Editing a minibinder against the bacterial regulator MraZ

The target, the transcriptional regulator MraZ: MINIIGTYECKADAKGRVMFPNALKKQLQKVIPEGFVIKRSVFNQCLEIHPMIEWNQVVGQVNKLNRFVKKNNDFIRSYMAGLKVVEVDGSGRFLIPKDLLSFAGLEKEIVLSSSVNMIEIWDKTRYESSVSETLKDFGSLAEDVMGNQAVNGSDGLS

The starting binder, 64 residues long: SAELRRRLGEILSREDIAFPLTADSPARERKFDELLEKHRDDFIARVLIGEMRRGFRRVEAAAQ

Backbone model:
């Protein structure tokens, strides 16, 4: 299991080429030769890039889902949307397919947001907007959960 | 998507877990670790819980 850490600003060129920042490239060095998968996020207008070895674990989990259940098939279709294999060269560069650039609204300034076994690729402006939307969504969810529990439901004292 | 957010809300309600928005980052991360372990055999639930954790991490990164 790879452990990818950090949030990095970088740039995409007009063709959708991106170079992994040096700190991130060092973390990925052992997996770069085996390739990556890039896909649409289910939740956000951003992309996910996964080392192939991590993606194979995901495929194993997807294959365990009961395909006769409609909600599982709907999830799989959404989860696999826009899936493409990409190569990352020895310099840490890769090319984002055009349909994925369009989906994520990627222009020049992007954010690579890492979380353990994969990296999110965001347009910088959309990344900043997602923060305020997340706060709003979690506020609404917290109100719903707290309203369903007794007043003593808080357990995460700082 | 809205449907996936609804499904996440169902998981949290079923788990009867209060989730403090103002808790410090280590406490939130420990709670997410507990949720992920509790749902270790439910891939879709783990994807939904993971997305929520990444959302909090994005909020924290912007606030540093």
């Amino acid at each position: 299991m790879i452990n990818i850490i950090g949030t990095y600003e970088c740039k995409a060129d007009a063709k959708g080429r991106v170079m992994f920042p040096n700190a991130l490239k060092k973390q990925l060095q052992k997996v770069i030769p085996e390739g990556f998968v890039i896909k649409r996020s289910v939740f956000n207008q951003c992309l996910e890039i996964h080392p192939m070895i991590e993606w194979n674990q995901v495929v194993g989990q997807v294959n365990k889902l009961n395909r006769f259940v409609k909600k599982n098939n709907d999830f799989i279709r959404s989860y696999m949307a826009g899936l493409k294999v990409v190569e990352v060269d020895g310099s840490g560069r890769f090319l984002i397919p055009k349909d994925l650039l369009s989906f994520a609204g990627l222009e020049k300034e992007i954010v690579l947001s890492s979380s353990v076994n994969m990296i999110e690729i965001w347009d910088k402006t959309r990344y900043e907007s997602s923060v305020s939307e997340t706060l709003k969504d979690f506020g609404s969810l917290a109100e719903d959960v707290m309203g369903n529990q007794a007043v003593n439901g808080s357990d995460g004292l700082s | 998507s809205a449907e996936l957010r609804r499904r996440l809300g169902e998981i949290l309600s079923r788990e009867d877990i209060a989730f403090p928005l103002t808790a410090d980052s280590p406490a939130r991360e420990r709670k997410f670790d507990e949720l992920l372990e509790k749902h270790r055999d439910d891939f879709i639930a783990r994807v939904l819980i993971g997305e929520m954790r990444r959302g909090f991490r994005r909020v924290e990164a912007a606030a540093q």

The site spanned a hydrophobic helical patch around target Val62, Phe75 and Tyr79, a loop bearing Phe43 and Asn44, strands carrying Ser115 and Glu120, and a helical stretch from Tyr127 to Met146. The binder met it mostly through helix 4, helped by helices 1 and 2. All structures and outcomes here were computed, not measured. Each variant was built on the best design so far, the baseline, and compared with it.

1. Ile11→Val shortened a binder helix 1 residue that had no steady target contact. The model suggested much higher affinity, and the variant became the baseline. Val11 made no steady contact either, but binder Arg5 and Ile17 now packed on target Leu141, and binder Arg14 on target Val145, while some other packing was lost. The smaller side chain may have let the helices settle differently.

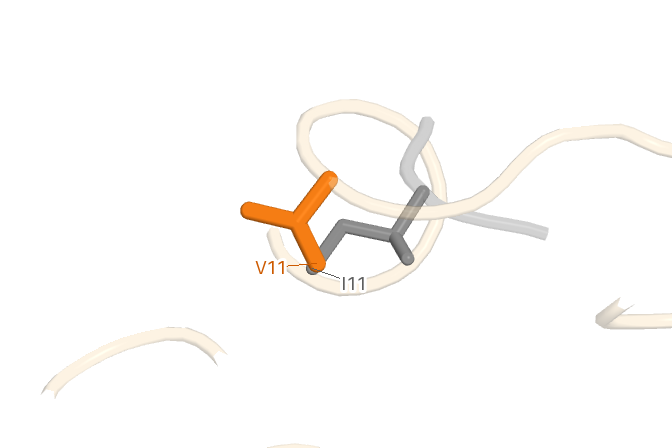
Ile11→Val, with no target residue near enough to draw; close-ups show old side chains in gray, new ones in orange and target residues in blue. In every panel, a dashed line is a polar contact in that particular model; some don't hold up in repeat predictions, and the text doesn't count them.

2. Arg5→Asn came with Pro20→Leu. Binder Arg5 had packed on target Ser140 and Leu141, while Pro20, in helix 2, had no steady contact. Introducing the pair was predicted to raise binding, and both edits joined the baseline. Asn5 stayed against Leu141 and hydrogen-bonded to the backbone of target Asp137. Leu20 remained off the interface, though replacing proline can steady a helix. This variant alone could not divide the credit.

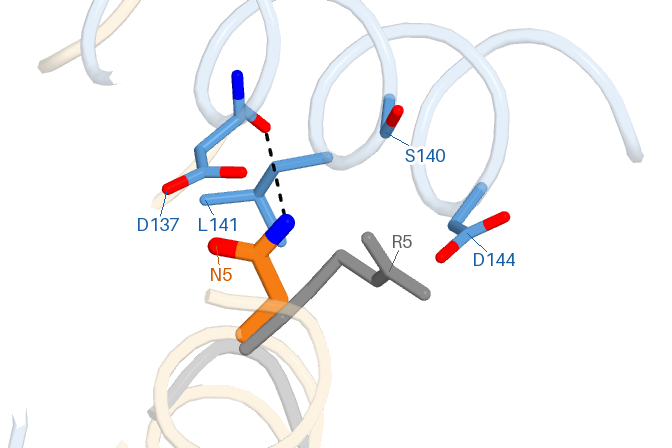
Arg5→Asn beside target Asp137, Ser140, Leu141 and Asp144.

3. Asn5→Arg restored the binder's original residue in place of the one touching target Asp137 and Leu141. In predicted binding, the advantage went to the baseline. Arg5 formed a salt bridge with Asp137 and packed on Ser140 and Leu141, but lacked the backbone hydrogen bond. With Leu20 unchanged, this isolated a preference for asparagine, perhaps because a short amide anchors better than a flexible charged chain.

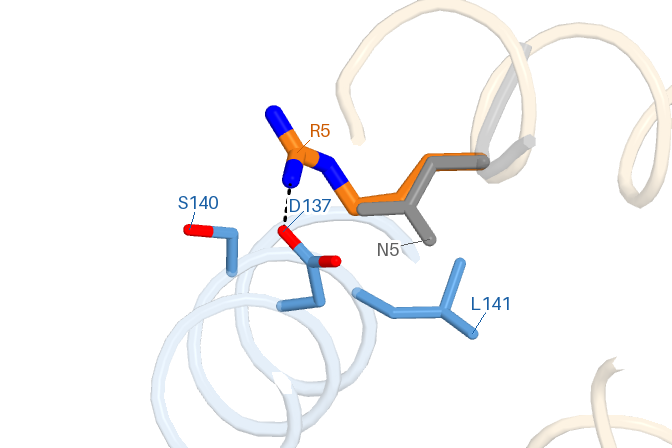
Asn5→Arg beside target Asp137, Ser140 and Leu141.

4. Val47→Arg and Arg58→Met changed binder helix 4. Val47 had packed on target Phe75 and Tyr79. Arg58 had paired with target Glu120, packed on Trp122 and Tyr127, and hydrogen-bonded to Ser130 and Thr134. Modelled affinity fell. Arg47 kept the aromatic contacts and added target Phe43 and a hydrogen bond to Gln61, while Met58 only packed, on Tyr127, Ser130 and Val131. Placing a charge among aromatics, losing polar bonds, or both could have been responsible.

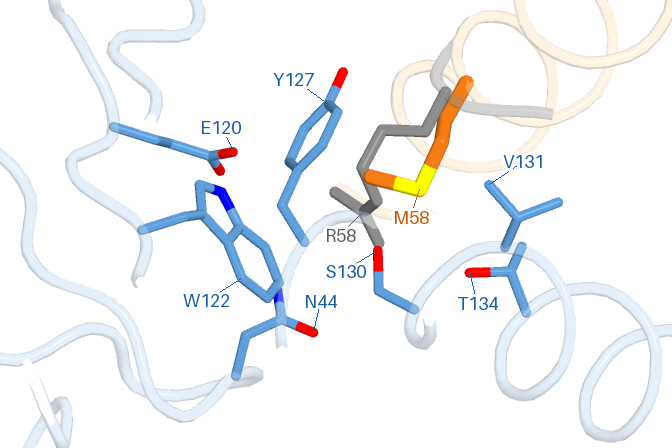
Arg58→Met near target Glu120, Trp122, Tyr127, Ser130, Val131 and Thr134.

5. Phe43→Trp was paired with Glu51→Lys, both in helix 4. Binder Phe43 had rested on target Val58, Gln61, Val62 and Tyr79. Binder Glu51 had packed on target Phe43 and hydrogen-bonded to Asn44, close to the like charges of Glu48 and Glu120. These edits were expected to lower binding sharply. Trp43 additionally reached Leu65 and Phe75, but Lys51 lost the Asn44 bond, and binder Asn5 lost its backbone bond. Crowding by the larger ring or the missing bonds may have outweighed any relief of repulsion.

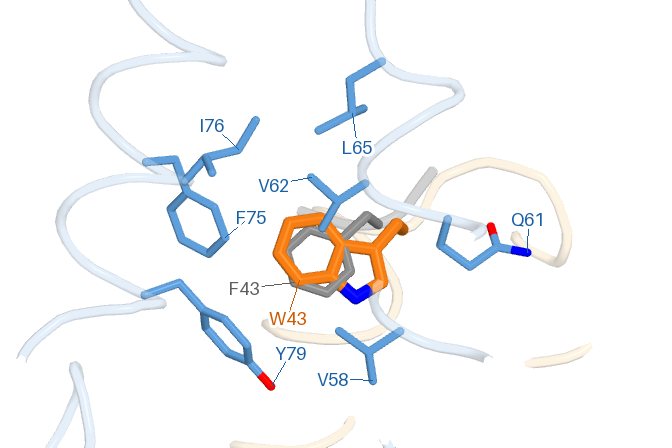
Phe43→Trp among target Val58, Gln61, Val62, Leu65, Phe75 and Tyr79.

6. Asn5→Arg was combined with Gly55→Ala. Binder Asn5 had bonded to the target Asp137 backbone, and Gly55, in helix 4, had only grazed target Thr134 and Phe138. The baseline came out ahead in predicted binding. Ala55 packed on Phe138, and Arg5 again traded the backbone bond for a salt bridge. Since Asn5→Arg had lost on its own, the alanine need not have been at fault.

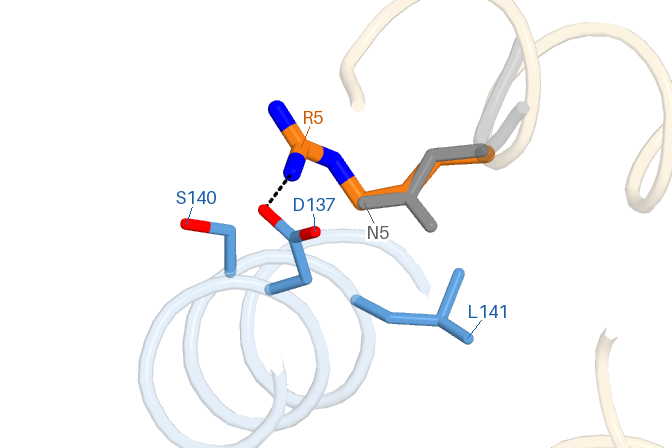
Asn5→Arg next to target Asp137, Ser140 and Leu141.

7. Leu21→Glu and Gly55→Arg introduced charges. Binder Leu21, in helix 2, had packed on target Phe138, Leu141 and Ala142, while Gly55 had brushed Thr134 and Phe138. The model suggested weaker affinity. Neither new side chain made more than glancing contact, and binder Asn5 and Arg14 lost their bonds to the target backbone. This greasy surface probably suited charges poorly, though neither edit was tested alone.

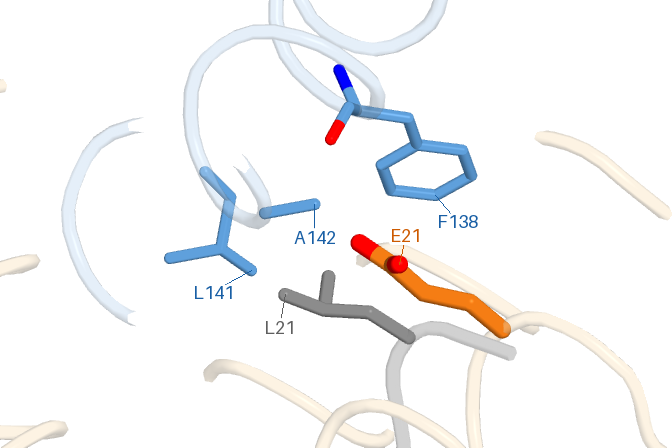
Leu21→Glu facing target Phe138, Leu141 and Ala142.

8. Ile44→Phe enlarged a binder helix 4 residue lying against target Asn72 and Phe75. It was predicted to leave binding about the same, so the baseline stayed. Phe44 kept those contacts and reached Leu65. There was apparently room for a ring, but little reward for it.

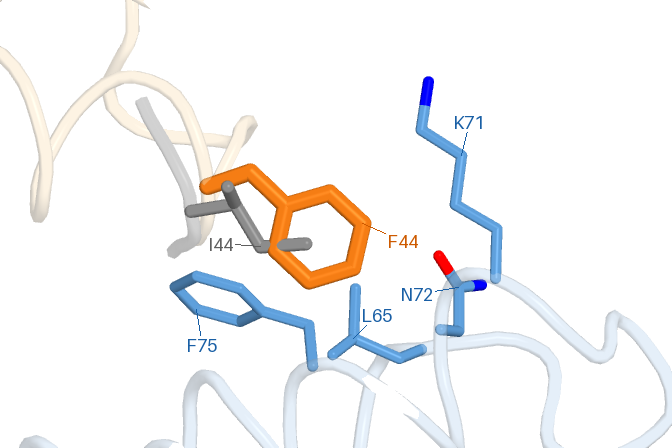
Ile44→Phe near target Leu65, Lys71, Asn72 and Phe75.

9. Met52→Val came with Arg58→Leu in helix 4. Binder Met52 had lightly touched target Phe138 and Leu141, and Arg58 had held its polar links to Glu120, Ser130 and Thr134. Predicted binding favored the baseline by a wide margin. Val52 only skimmed Phe138, Leu58 packed on Tyr127, Ser130 and Val131 without those links, and binder Asn5 lost its backbone bond. Valine's poor fit for helices may have contributed, but the edits were not separated.

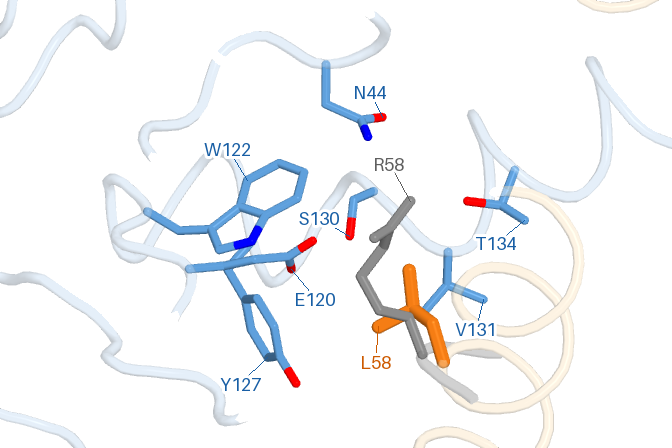
Arg58→Leu near target Glu120, Trp122, Tyr127, Ser130, Val131 and Thr134.

10. Leu48→Val and Arg54→Gln shortened side chains in helix 4. Binder Leu48 had packed on target Phe43, and Arg54 had lain on Ser115 and Met118 while pairing with Glu120. Modelled affinity stayed roughly where it was, and neither edit was kept. Val48 largely withdrew from target Phe43, while Gln54 hydrogen-bonded to Ser115 and the Ser114 backbone. These bonds may have made up for the salt bridge.

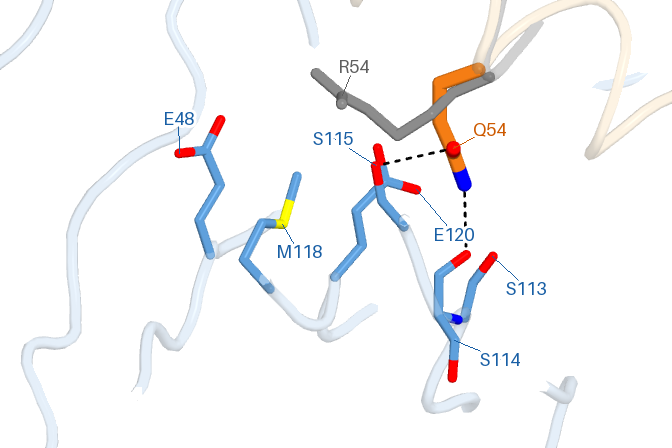
Arg54→Gln beside target Ser114, Ser115, Met118 and Glu120.

11. Asn5→Lys and Arg14→Lys replaced binder residues that had hydrogen-bonded to the target backbone, at Asp137 and Val145 respectively. Introducing the lysines was predicted to reduce binding. Lys5 bonded to Ser140 and formed a salt bridge with Asp144, and Lys14, in helix 2, still packed on Val145. Both backbone bonds were gone, however, and the new side-chain partners seemed a poor substitute.

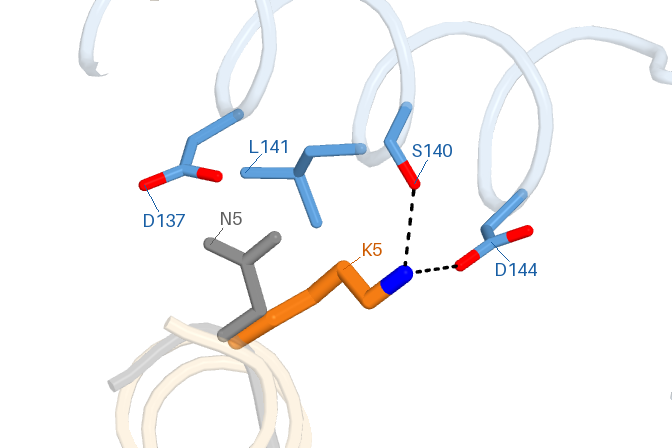
Asn5→Lys beside target Asp137, Ser140, Leu141 and Asp144.

12. Leu21→Ala came with Glu51→Asp. Binder Leu21 had covered target Phe138, Leu141 and Ala142, and Glu51 had contacted target Phe43 and Asn44. The computed edge in binding went to the baseline. Asp51 retained both contacts and was no longer close to the target's glutamates, whereas Ala21 just grazed Ala142. Lost hydrophobic packing was the likelier cause, though it was not isolated.

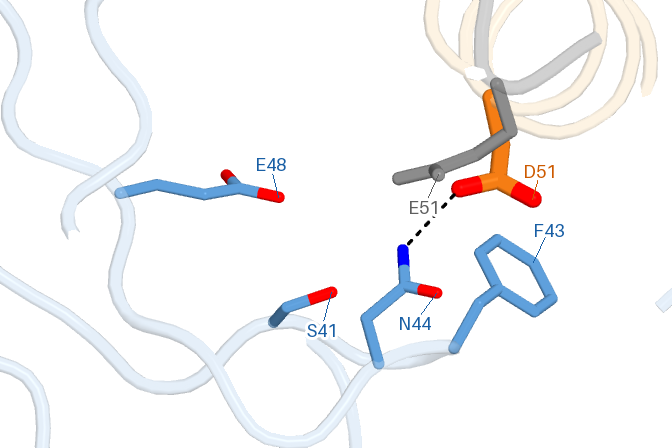
Glu51→Asp near target Ser41, Phe43, Asn44 and Glu48.

13. Asp41→Glu lengthened a binder loop residue with no steady target contact. The model suggested essentially unchanged affinity, and the baseline stood. Glu41 came within light contact of target Lys64, probably too fleetingly for the opposite charges to matter.

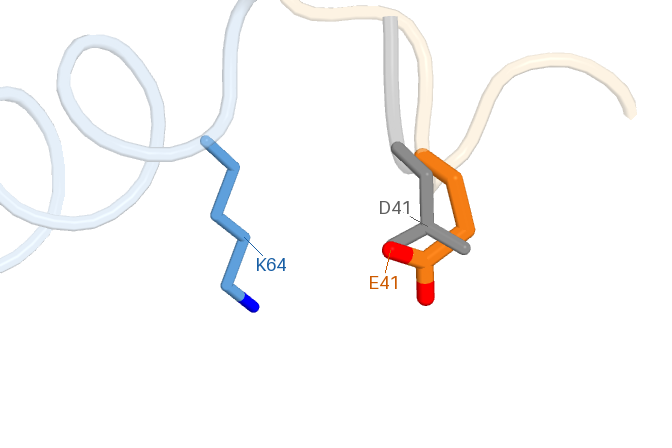
Asp41→Glu near target Lys64.

14. Glu10→Gln and Arg58→Leu neutralized binder residues that had formed salt bridges, Glu10 from helix 1 to target Lys71 and Arg58 to target Glu120. The pair was expected to leave binding largely intact and was not adopted. Gln10 only brushed Lys71, and Leu58 again packed on Tyr127, Ser130 and Val131. Arg58's polar links thus seemed dispensable, shifting suspicion in variants 4 and 9 toward Val47→Arg and Met52→Val, or the combinations.

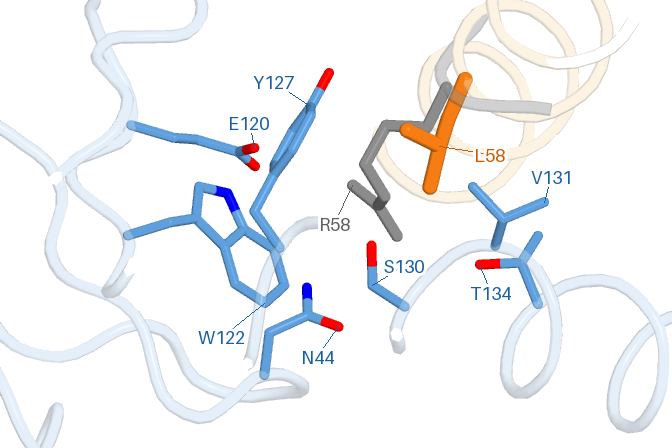
Arg58→Leu among target Glu120, Trp122, Tyr127, Ser130, Val131 and Thr134.

15. Phe43→Met was paired with Arg46→Gln in helix 4. Binder Phe43 had packed on target Val58, Gln61, Val62 and Tyr79, while Arg46 had skirted Gln61. Predicted binding was about level with the baseline, which stayed. Met43 kept all but Val58, and Gln46 had no steady contact. A flexible hydrophobic chain apparently could stand in for the ring.

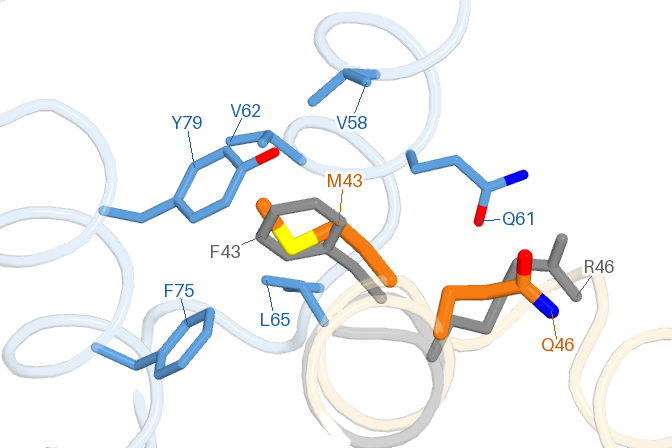
Phe43→Met and Arg46→Gln near target Val58, Gln61, Val62 and Tyr79.

16. Phe43→Val put a much smaller binder residue on that patch of target Val58, Gln61, Val62 and Tyr79. Modelled affinity held about steady, and the edit was not kept. Val43 packed on Gln61, Val62 and Leu65, suggesting that modest hydrophobic coverage sufficed.

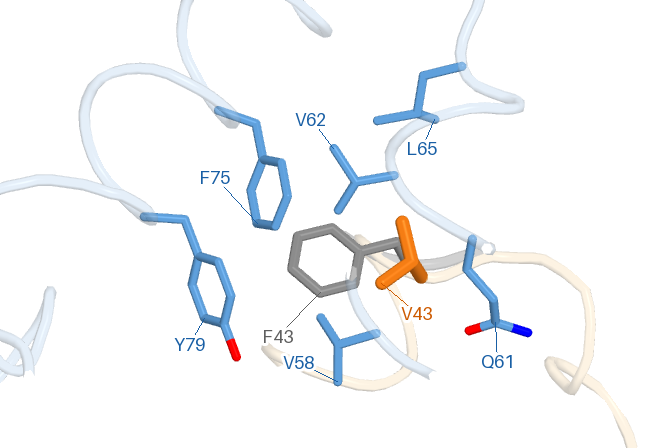
Phe43→Val among target Val58, Gln61, Val62, Leu65, Phe75 and Tyr79.

The best design was variant 2, carrying Ile11→Val, Arg5→Asn and Pro20→Leu. It had a confidently modelled interface and was predicted to bind far better than the start.

Its sequence: SAELNRRLGEVLSREDIAFLLTADSPARERKFDELLEKHRDDFIARVLIGEMRRGFRRVEAAAQ

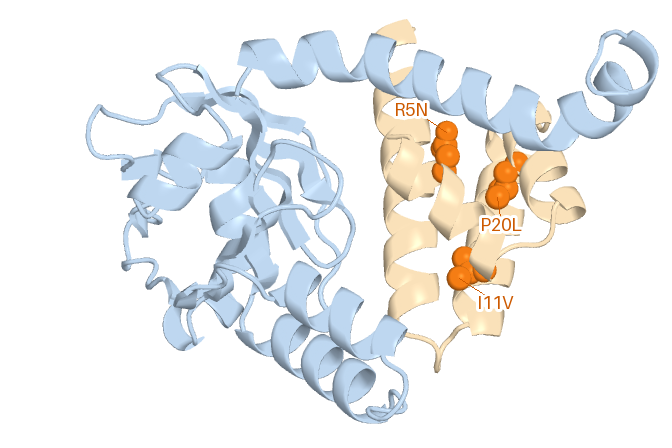
The final complex, with the target pale blue, the binder pale orange and side chains that differ from the start as orange spheres.

Against MraZ, the predictions favored valine over isoleucine at binder position 11, despite no steady target contact, and asparagine over arginine at 5, bonded to the target Asp137 backbone. Paired edits pointed less firmly to keeping binder Arg14 on target Val145, Leu21 on target Phe138, Leu141 and Ala142, Val47 on target Phe75 and Tyr79, and an acid at 51 bonded to target Asn44.

Elsewhere the predictions allowed latitude: phenylalanine, methionine or valine at binder position 43, isoleucine or phenylalanine at 44, and uncharged replacements for the salt bridges at 10, 54 and 58. They argued against long basic residues at 5 and, tentatively, against charges on the hydrophobic patches, shrinking Leu21, valine at 52, and tryptophan at 43 combined with lysine at 51.